Q: The target is a bacterial antibiotic biosynthesis monooxygenase: MIEAVSKLFAKEDKIEDLISVFKEMVEPTKKEKGYILYEMYQDKDNPSVLIVLEQWESKEDFDAHCSSEHFYRIVPQMLACMDKESEVNICHRVA

The starting binder is an antibody Fv: VH: QVQLVQSGAEVKKPGASVKVSCKASGYNIELYRMNWMRQAPGQGLEWMGWILKWRDATTYADKFQGRVTFTLDTSISTAYMELSRLRSDDTAVYYCARALNFLLFFIPAKWGQGTLVTVSS VL: DVVMTQSPLSLPVTLGQPASISCRSSQSVLHGGLVNFLHWYLQKPGQSPQLLIYLASLQYWGVPDRFSGSGSGTDFTLKISRVEAEDVGVYYCMQSLHEPYTFGQGTKLEIK

Predicted starting complex, target first:
Amino acid sequence: MIEAVSKLFAKEDKIEDLISVFKEMVEPTKKEKGYILYEMYQDKDNPSVLIVLEQWESKEDFDAHCSSEHFYRIVPQMLACMDKESEVNICHRVA
Amino acid sequence: QVQLVQSGAEVKKPGASVKVSCKASGYNIELYRMNWMRQAPGQGLEWMGWILKWRDATTYADKFQGRVTFTLDTSISTAYMELSRLRSDDTAVYYCARALNFLLFFIPAKWGQGTLVTVSS
Amino acid sequence: DVVMTQSPLSLPVTLGQPASISCRSSQSVLHGGLVNFLHWYLQKPGQSPQLLIYLASLQYWGVPDRFSGSGSGTDFTLKISRVEAEDVGVYYCMQSLHEPYTFGQGTKLEIK
């Protein structure tokens, strides 16, 4: 199982655009092999900070997501809305 | 604050080997491709390959296959490039470069300062 | 190997004027009809290359807005809307769709 937490930093004038573009990613992602969880949250204290939680059955499934048609179509649009490099942590649930 | 700091310049004789280090800070070296490039004096840039611990994967450009080895020491966050059977046309500045991020692994983005390797008889 | 051809190879420019650099690839670098694996770097004198533009048109973080990229498939352009003294150096296009990754020959931008 792969569990990842990504922190995205939106440009202040592009927050809603980033959320909207991410929403386009959700339905195609749910149809992928090995999909478990794919959700975005917004920091209440800092609205430009967005958190993506992901869970995949395997590394192979996660890698396939990162090579999918919807990934290549949507991720460049998300990057255009971001203020700086995202932070990615590969995790495991401890509670 | 991602930084890549490479080892110092080296002078080698033909037939020797060189091992260039690239110490990474500000990120987890296991998650990102580390590319190696070189630039001969007055010439353009040439890609040598990449290493990625996340997949236990290494790729070498065909030109260097059999002469180059990429390794990682994750305990000290350091990547290495070793080039063997050196020739005078291996004289170049060697660069390490980290991928832009975890997802855009195919874009070298953060470059080390370069290491001059001079091969002369 | 994919050959990346830049034009011009030498580009003298007056401060404050626009500059434009062309890059042509021998094979398409457009993946799946969606994303161009084409990137632009600046190597300032005595420095390592720095990323300016990635995926043909996205500005890398910290890069001034005067730098822009365009094009698709095999033909790409880097534009500088108003050249500043700090823009002096060698510009490279690079493709990362086909291994080996390959760079253009470089375009040396100088202030006349």

Where do they meet?

A: The site spans the target's helical stretch from Lys59 to Ala80, a loop from Met82 to Glu85, and strand residues Ile2, Val88 and Ile90. Binder residues are marked HC or LC for heavy or light chain, numbered sequentially along each; unmarked residues are the target's. All structures and binding effects here come from computation, not measurement.

Q: Is the LC V35A mutant a weaker or stronger partner for the target?

A: Far weaker, by prediction. LC Val35 rests against Tyr72, and alanine still reaches that ring. The smaller side chain probably covers it less fully, though the contacts alone don't explain so large a loss.

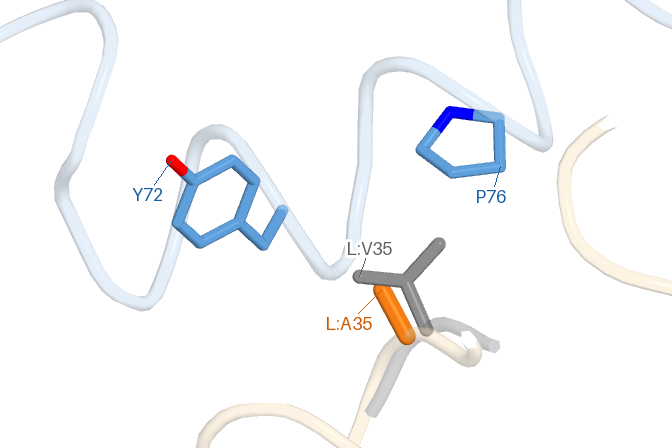
LC V35A beside Tyr72 and Pro76, with the old side chain gray, the new one orange and target residues blue. These views use one predicted model apiece and draw its polar contacts as dashes; only those that persist from model to model count as bonds in the text.

Q: After LC H31V, does the binder attach better than before?

A: No, it is predicted to attach far less well. Valine touches Tyr72 as histidine does, while HC Trp54 loses contact with Ile90. Neither observation clearly accounts for the drop, and the parent sequence stays.

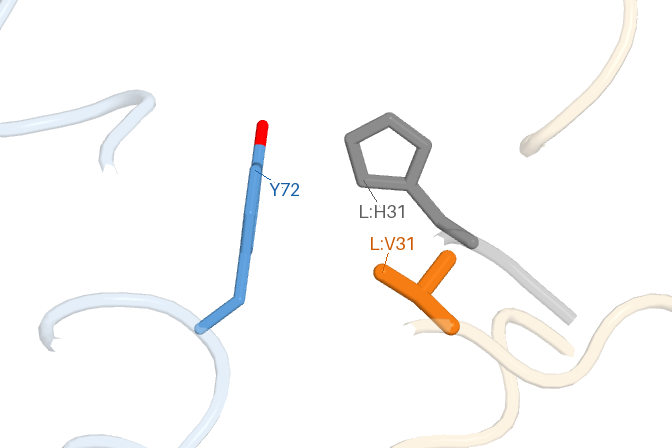
LC H31V next to target Tyr72.

Q: How would you tag HC R55T: better, worse or tie?

A: A predicted tie. HC Arg55 forms a salt bridge with Asp63, which threonine only grazes, and HC Phe102 leaves Val88. The bridge seems dispensable, but a tie doesn't replace the parent sequence.

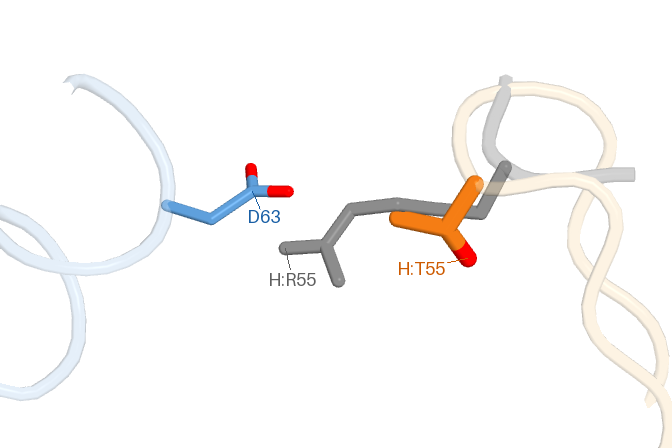
HC R55T with target Asp63.

Q: Does LC L34H/W61E leave binding unchanged?

A: No, computed binding falls sharply. LC His34 keeps leucine's contacts with Glu69 and Arg73 and adds a hydrogen bond to Glu69. LC Trp61 lies across Leu79, Asp83, Lys84 and Glu85 and bonds to the Met82 backbone, whereas glutamate makes no lasting contact. The acidic loop may repel it, but neither substitution is tested alone.

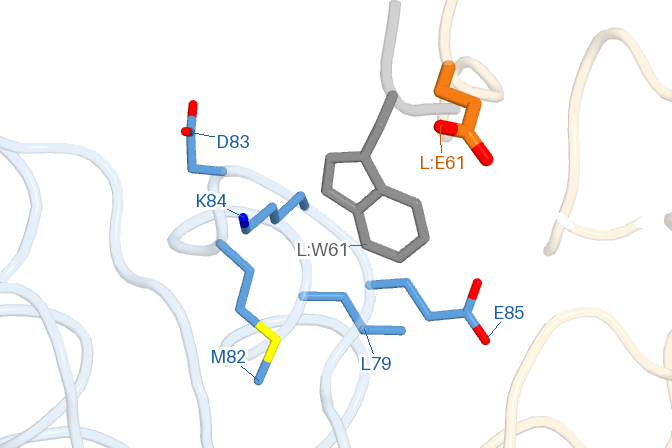
LC W61E with target Leu79 and Met82 through Glu85.

Q: Does LC G32L make a weaker or stronger partner?

A: Stronger, the prediction suggests. Glycine has no steady contact, while leucine reaches Tyr72, plausibly burying more of its ring. Elsewhere, Glu85 trades its salt bridge with HC Arg98 for a hydrogen bond with LC Tyr60. This mutant becomes the parent sequence.

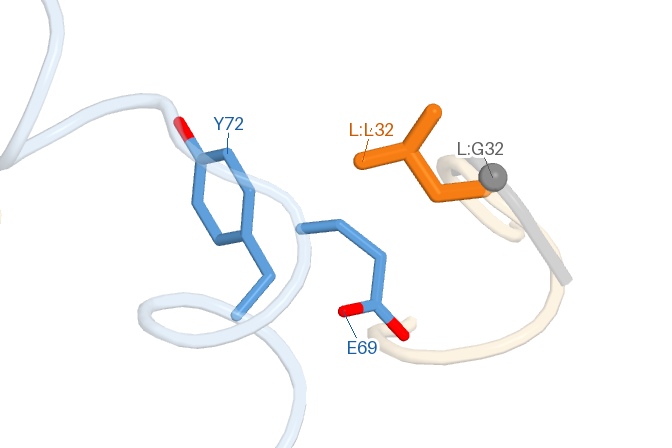
LC G32L near target Glu69 and Tyr72.

Q: Can you say whether HC W54M improves attachment?

A: It doesn't; modelled attachment is weaker. Methionine keeps the backbone hydrogen bond to Lys59 but gives up tryptophan's packing against Ile2, Lys59 and Ile90 and its hydrogen bond to Asp63. Those losses may matter in this parent sequence, which is retained.

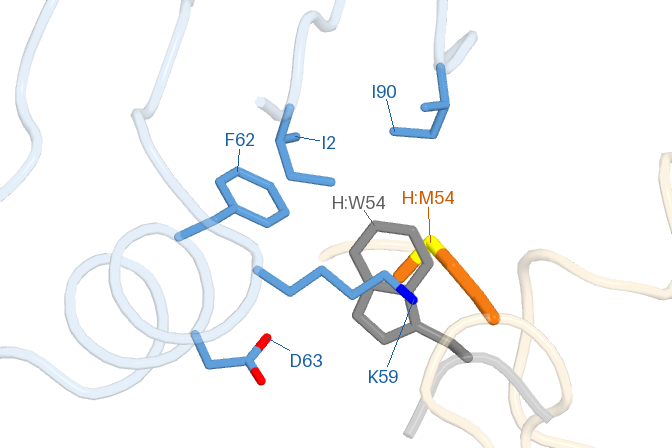
HC W54M among target Ile2, Lys59, Phe62, Asp63 and Ile90.

Q: Better, worse or tie for LC F37I?

A: A tie, as computed. LC Phe37 touches Tyr72 and isoleucine doesn't, while LC Trp61 gains contact with Met82 and Asp83. This particular aromatic contact with Tyr72 appears optional.

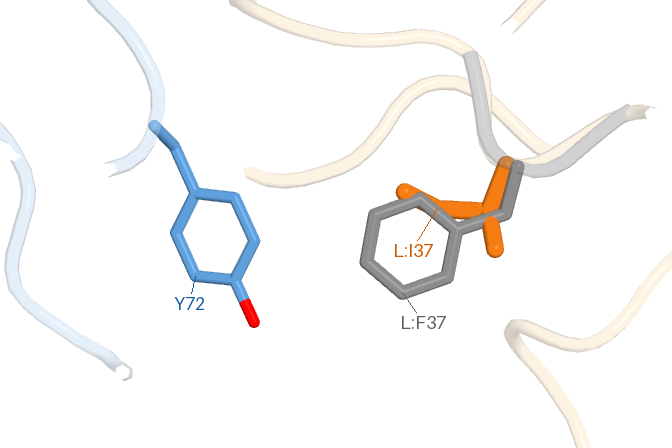
LC F37I beside target Tyr72.

Q: Is binding the same after HC L103G?

A: No, predicted binding goes up. Leucine sits against Cys66 and Phe71, whereas glycine only skims Phe71, Val75 and Leu79. However, HC Phe102 now meets Cys66, HC Asn101 hydrogen-bonds to Ser86, and HC Arg98 regains Glu85, although other contacts go, including HC Phe106 with Tyr72. Glycine may let the CDR-H3 loop settle more comfortably. The substitution is carried forward.

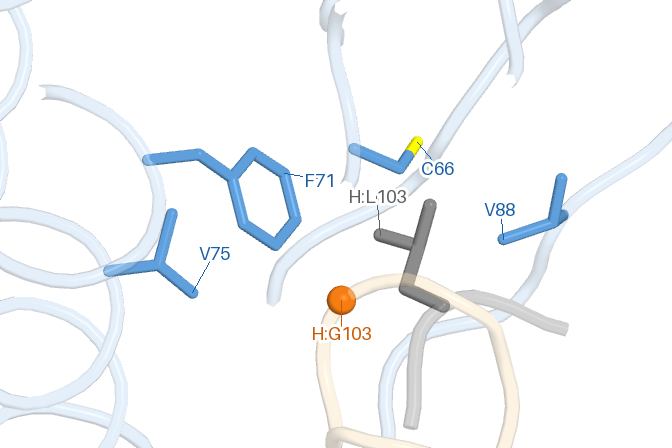
HC L103G with target Cys66, Phe71, Val75 and Val88.

Q: On this parent sequence, is LC H31V weaker or stronger?

A: Neither, by prediction. Both side chains again touch Tyr72; LC Leu32 gains Glu69 while HC Trp54 loses Ile2. The earlier heavy penalty evidently depends on the surrounding sequence. Histidine stays.

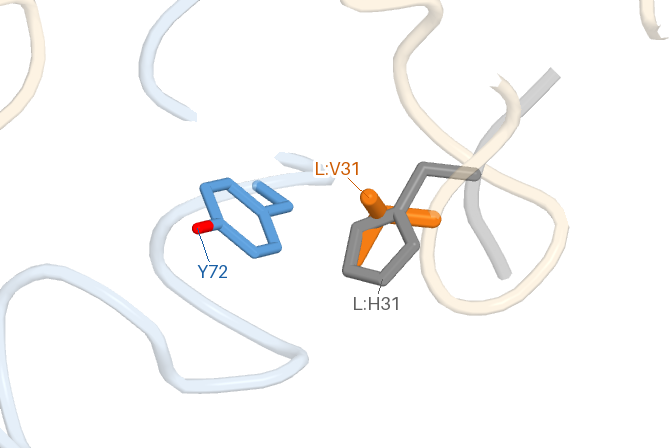
LC H31V alongside target Tyr72.

Q: Does the binder hold on better with HC L104R?

A: No, it is expected to hold about as before. Leucine contacts Leu79 and Glu85, while arginine lies against Cys66, and HC Phe105 leaves Leu79. The loop seems to exchange contacts without a net gain.

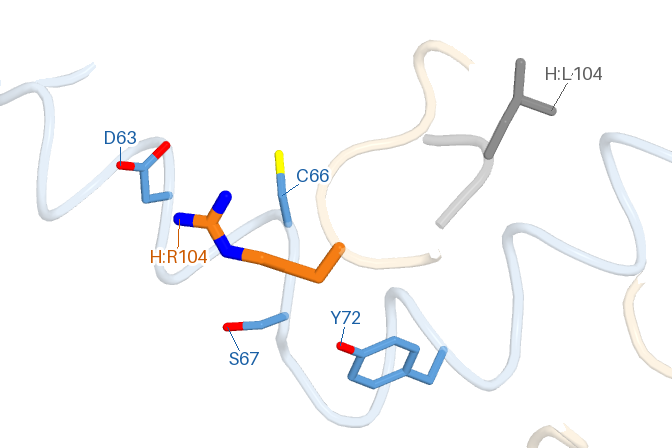
HC L104R near target Asp63, Cys66, Ser67 and Tyr72, with the old binder laid onto the new pose.

Q: Which tag fits HC G103L/LC L34I: better, worse or tie?

A: Worse, in the prediction. LC Ile34 keeps leucine's contacts with Glu69, Tyr72 and Arg73. HC Leu103 presses on Phe71 again, and the HC Asn101 bond to Ser86 and HC Phe102 contact with Cys66 disappear. Since HC L103G helps alone, reversing it is the likelier cause, though isoleucine may contribute. Neither is kept.

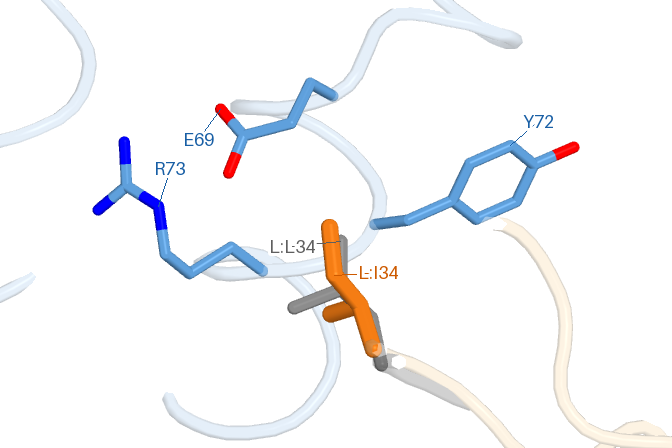
LC L34I with target Glu69, Tyr72 and Arg73.

Q: Does HC Y32D leave binding unchanged?

A: Yes, modelled binding is essentially level. Tyrosine only brushes Glu85 and Val88, and aspartate has no stable contact. Some CDR-H3 contacts shift, but this position looks peripheral.

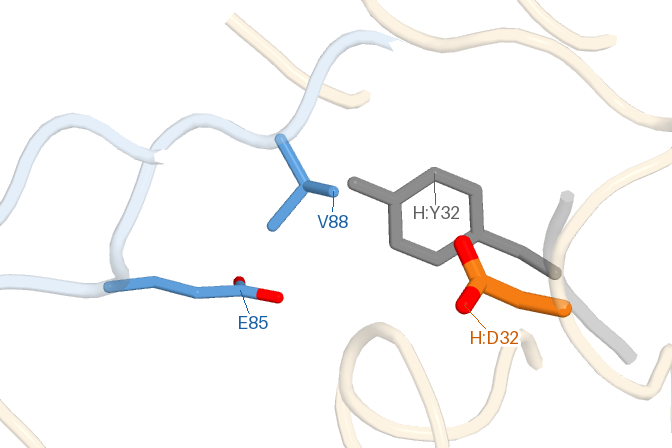
HC Y32D near target Glu85 and Val88.

Q: Is HC W54Q a weaker or stronger partner?

A: Apparently neither, as computed. Glutamine barely reaches Lys59, giving up tryptophan's hydrogen bonds and its contacts with Ile2, Phe62 and Ile90. The contacts don't explain why this is tolerated when methionine isn't, although the parent sequences differ. Tryptophan stays, but cannot be called essential.

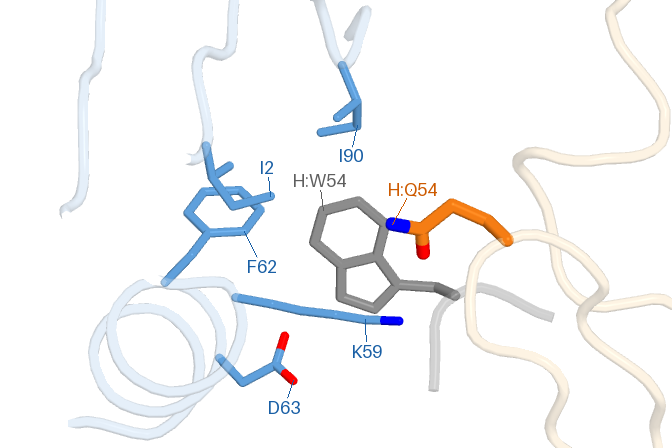
HC W54Q among target Ile2, Lys59, Phe62, Asp63 and Ile90.

Q: With HC R33A/L104P, does the binder attach better?

A: Yes, it is predicted to. Neither residue at HC position 33 steadily touches the target. HC Pro104 gives up leucine's contacts with Leu79 and Glu85 and lightly meets Ser67 and Tyr72. HC Phe102 moves from Phe62 to Tyr72, Val75 and Pro76, and the HC Arg55 salt bridge goes. Proline may reshape the loop, or alanine may make room for it; their effects can't be separated. Both enter the parent sequence.

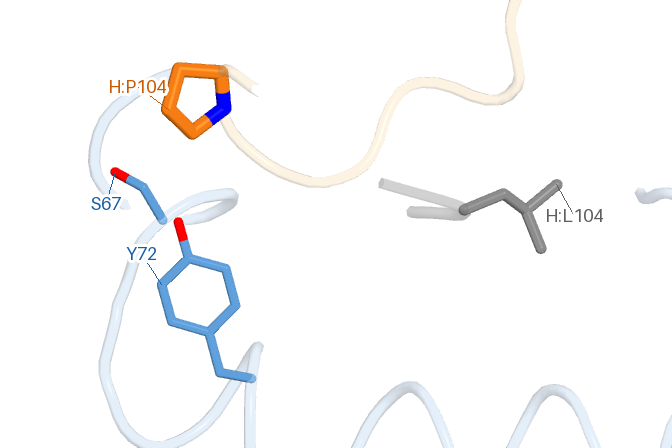
HC L104P near target Ser67 and Tyr72, with the old binder superimposed on the new pose.

Q: Would you tag LC W61Q better, worse or tie?

A: A computed tie. Glutamine loses tryptophan's contacts with Leu79, Met82 and Asp83, but stays against Lys84 and Glu85 and bonds to the Glu85 backbone. LC Tyr60 and HC Leu100 also engage Glu85, perhaps compensating.

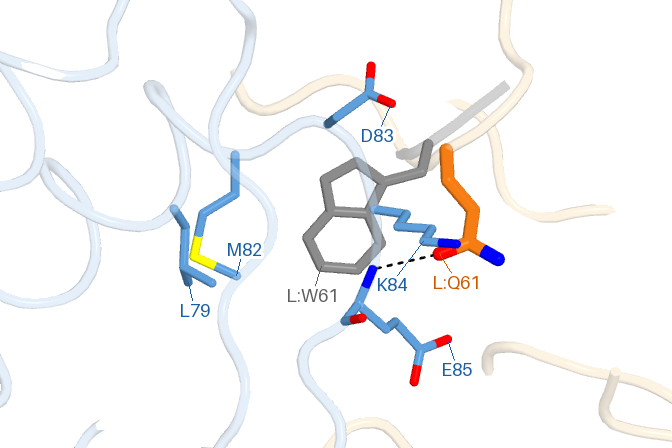
LC W61Q with target Leu79 and Met82 through Glu85.

Q: Does binding stay the same with HC F102L?

A: Yes, predicted binding is about the same. Leucine keeps phenylalanine's contacts with Phe71, Tyr72 and Val75 but not Pro76, and HC Phe105 gains Tyr72. A smaller hydrophobic side chain seems sufficient.

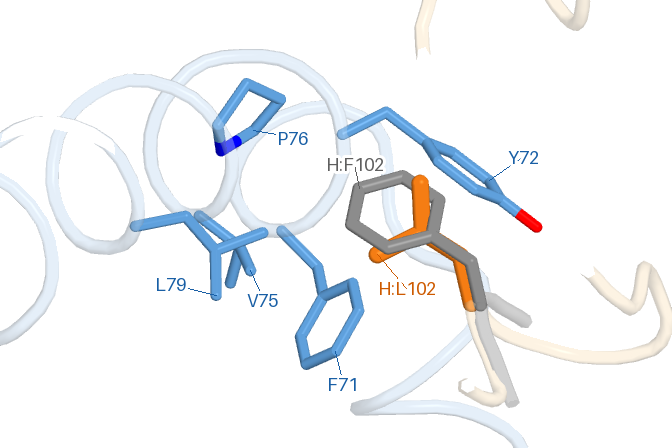
HC F102L with target Phe71, Tyr72, Val75, Pro76 and Leu79.

Q: Which design ranks highest overall?

A: The one combining LC G32L with HC R33A/L103G/L104P, predicted to bind far better than the start, with a confidently modelled interface: VH: QVQLVQSGAEVKKPGASVKVSCKASGYNIELYAMNWMRQAPGQGLEWMGWILKWRDATTYADKFQGRVTFTLDTSISTAYMELSRLRSDDTAVYYCARALNFGPFFIPAKWGQGTLVTVSS VL: DVVMTQSPLSLPVTLGQPASISCRSSQSVLHLGLVNFLHWYLQKPGQSPQLLIYLASLQYWGVPDRFSGSGSGTDFTLKISRVEAEDVGVYYCMQSLHEPYTFGQGTKLEIK

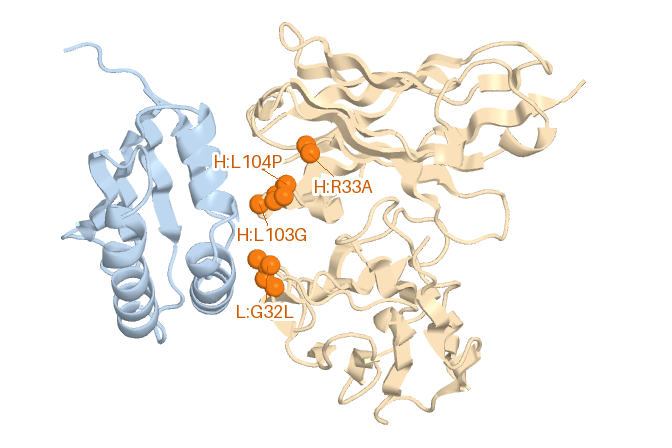
The final complex, with the target pale blue, the binder pale orange and side chains that differ from the start as orange spheres.

Q: What does this target want from a binder?

A: The predictions favor hydrophobic cover around Tyr72, especially leucine over glycine at LC position 32 and valine over alanine at LC position 35, with LC His31 and LC Leu34 alongside. Phenylalanine or leucine at HC position 102 suits the neighboring Phe71 and Val75, and LC Leu58 covers Pro76, Leu79 and Ala80. In CDR-H3, shape seems to count for more than bulk: HC Gly103 is favored, as is HC Pro104 together with HC Ala33. At the target's acidic loop, LC position 61 accepts tryptophan or neutral glutamine, while HC Arg98 pairs with Glu85.

They disfavor restoring HC Leu103 and introducing LC L34H/W61E, where added negative charge is the suspected problem. Replacing LC His31 or HC Trp54 is costly in one setting and neutral in another, so the predictions favor keeping both.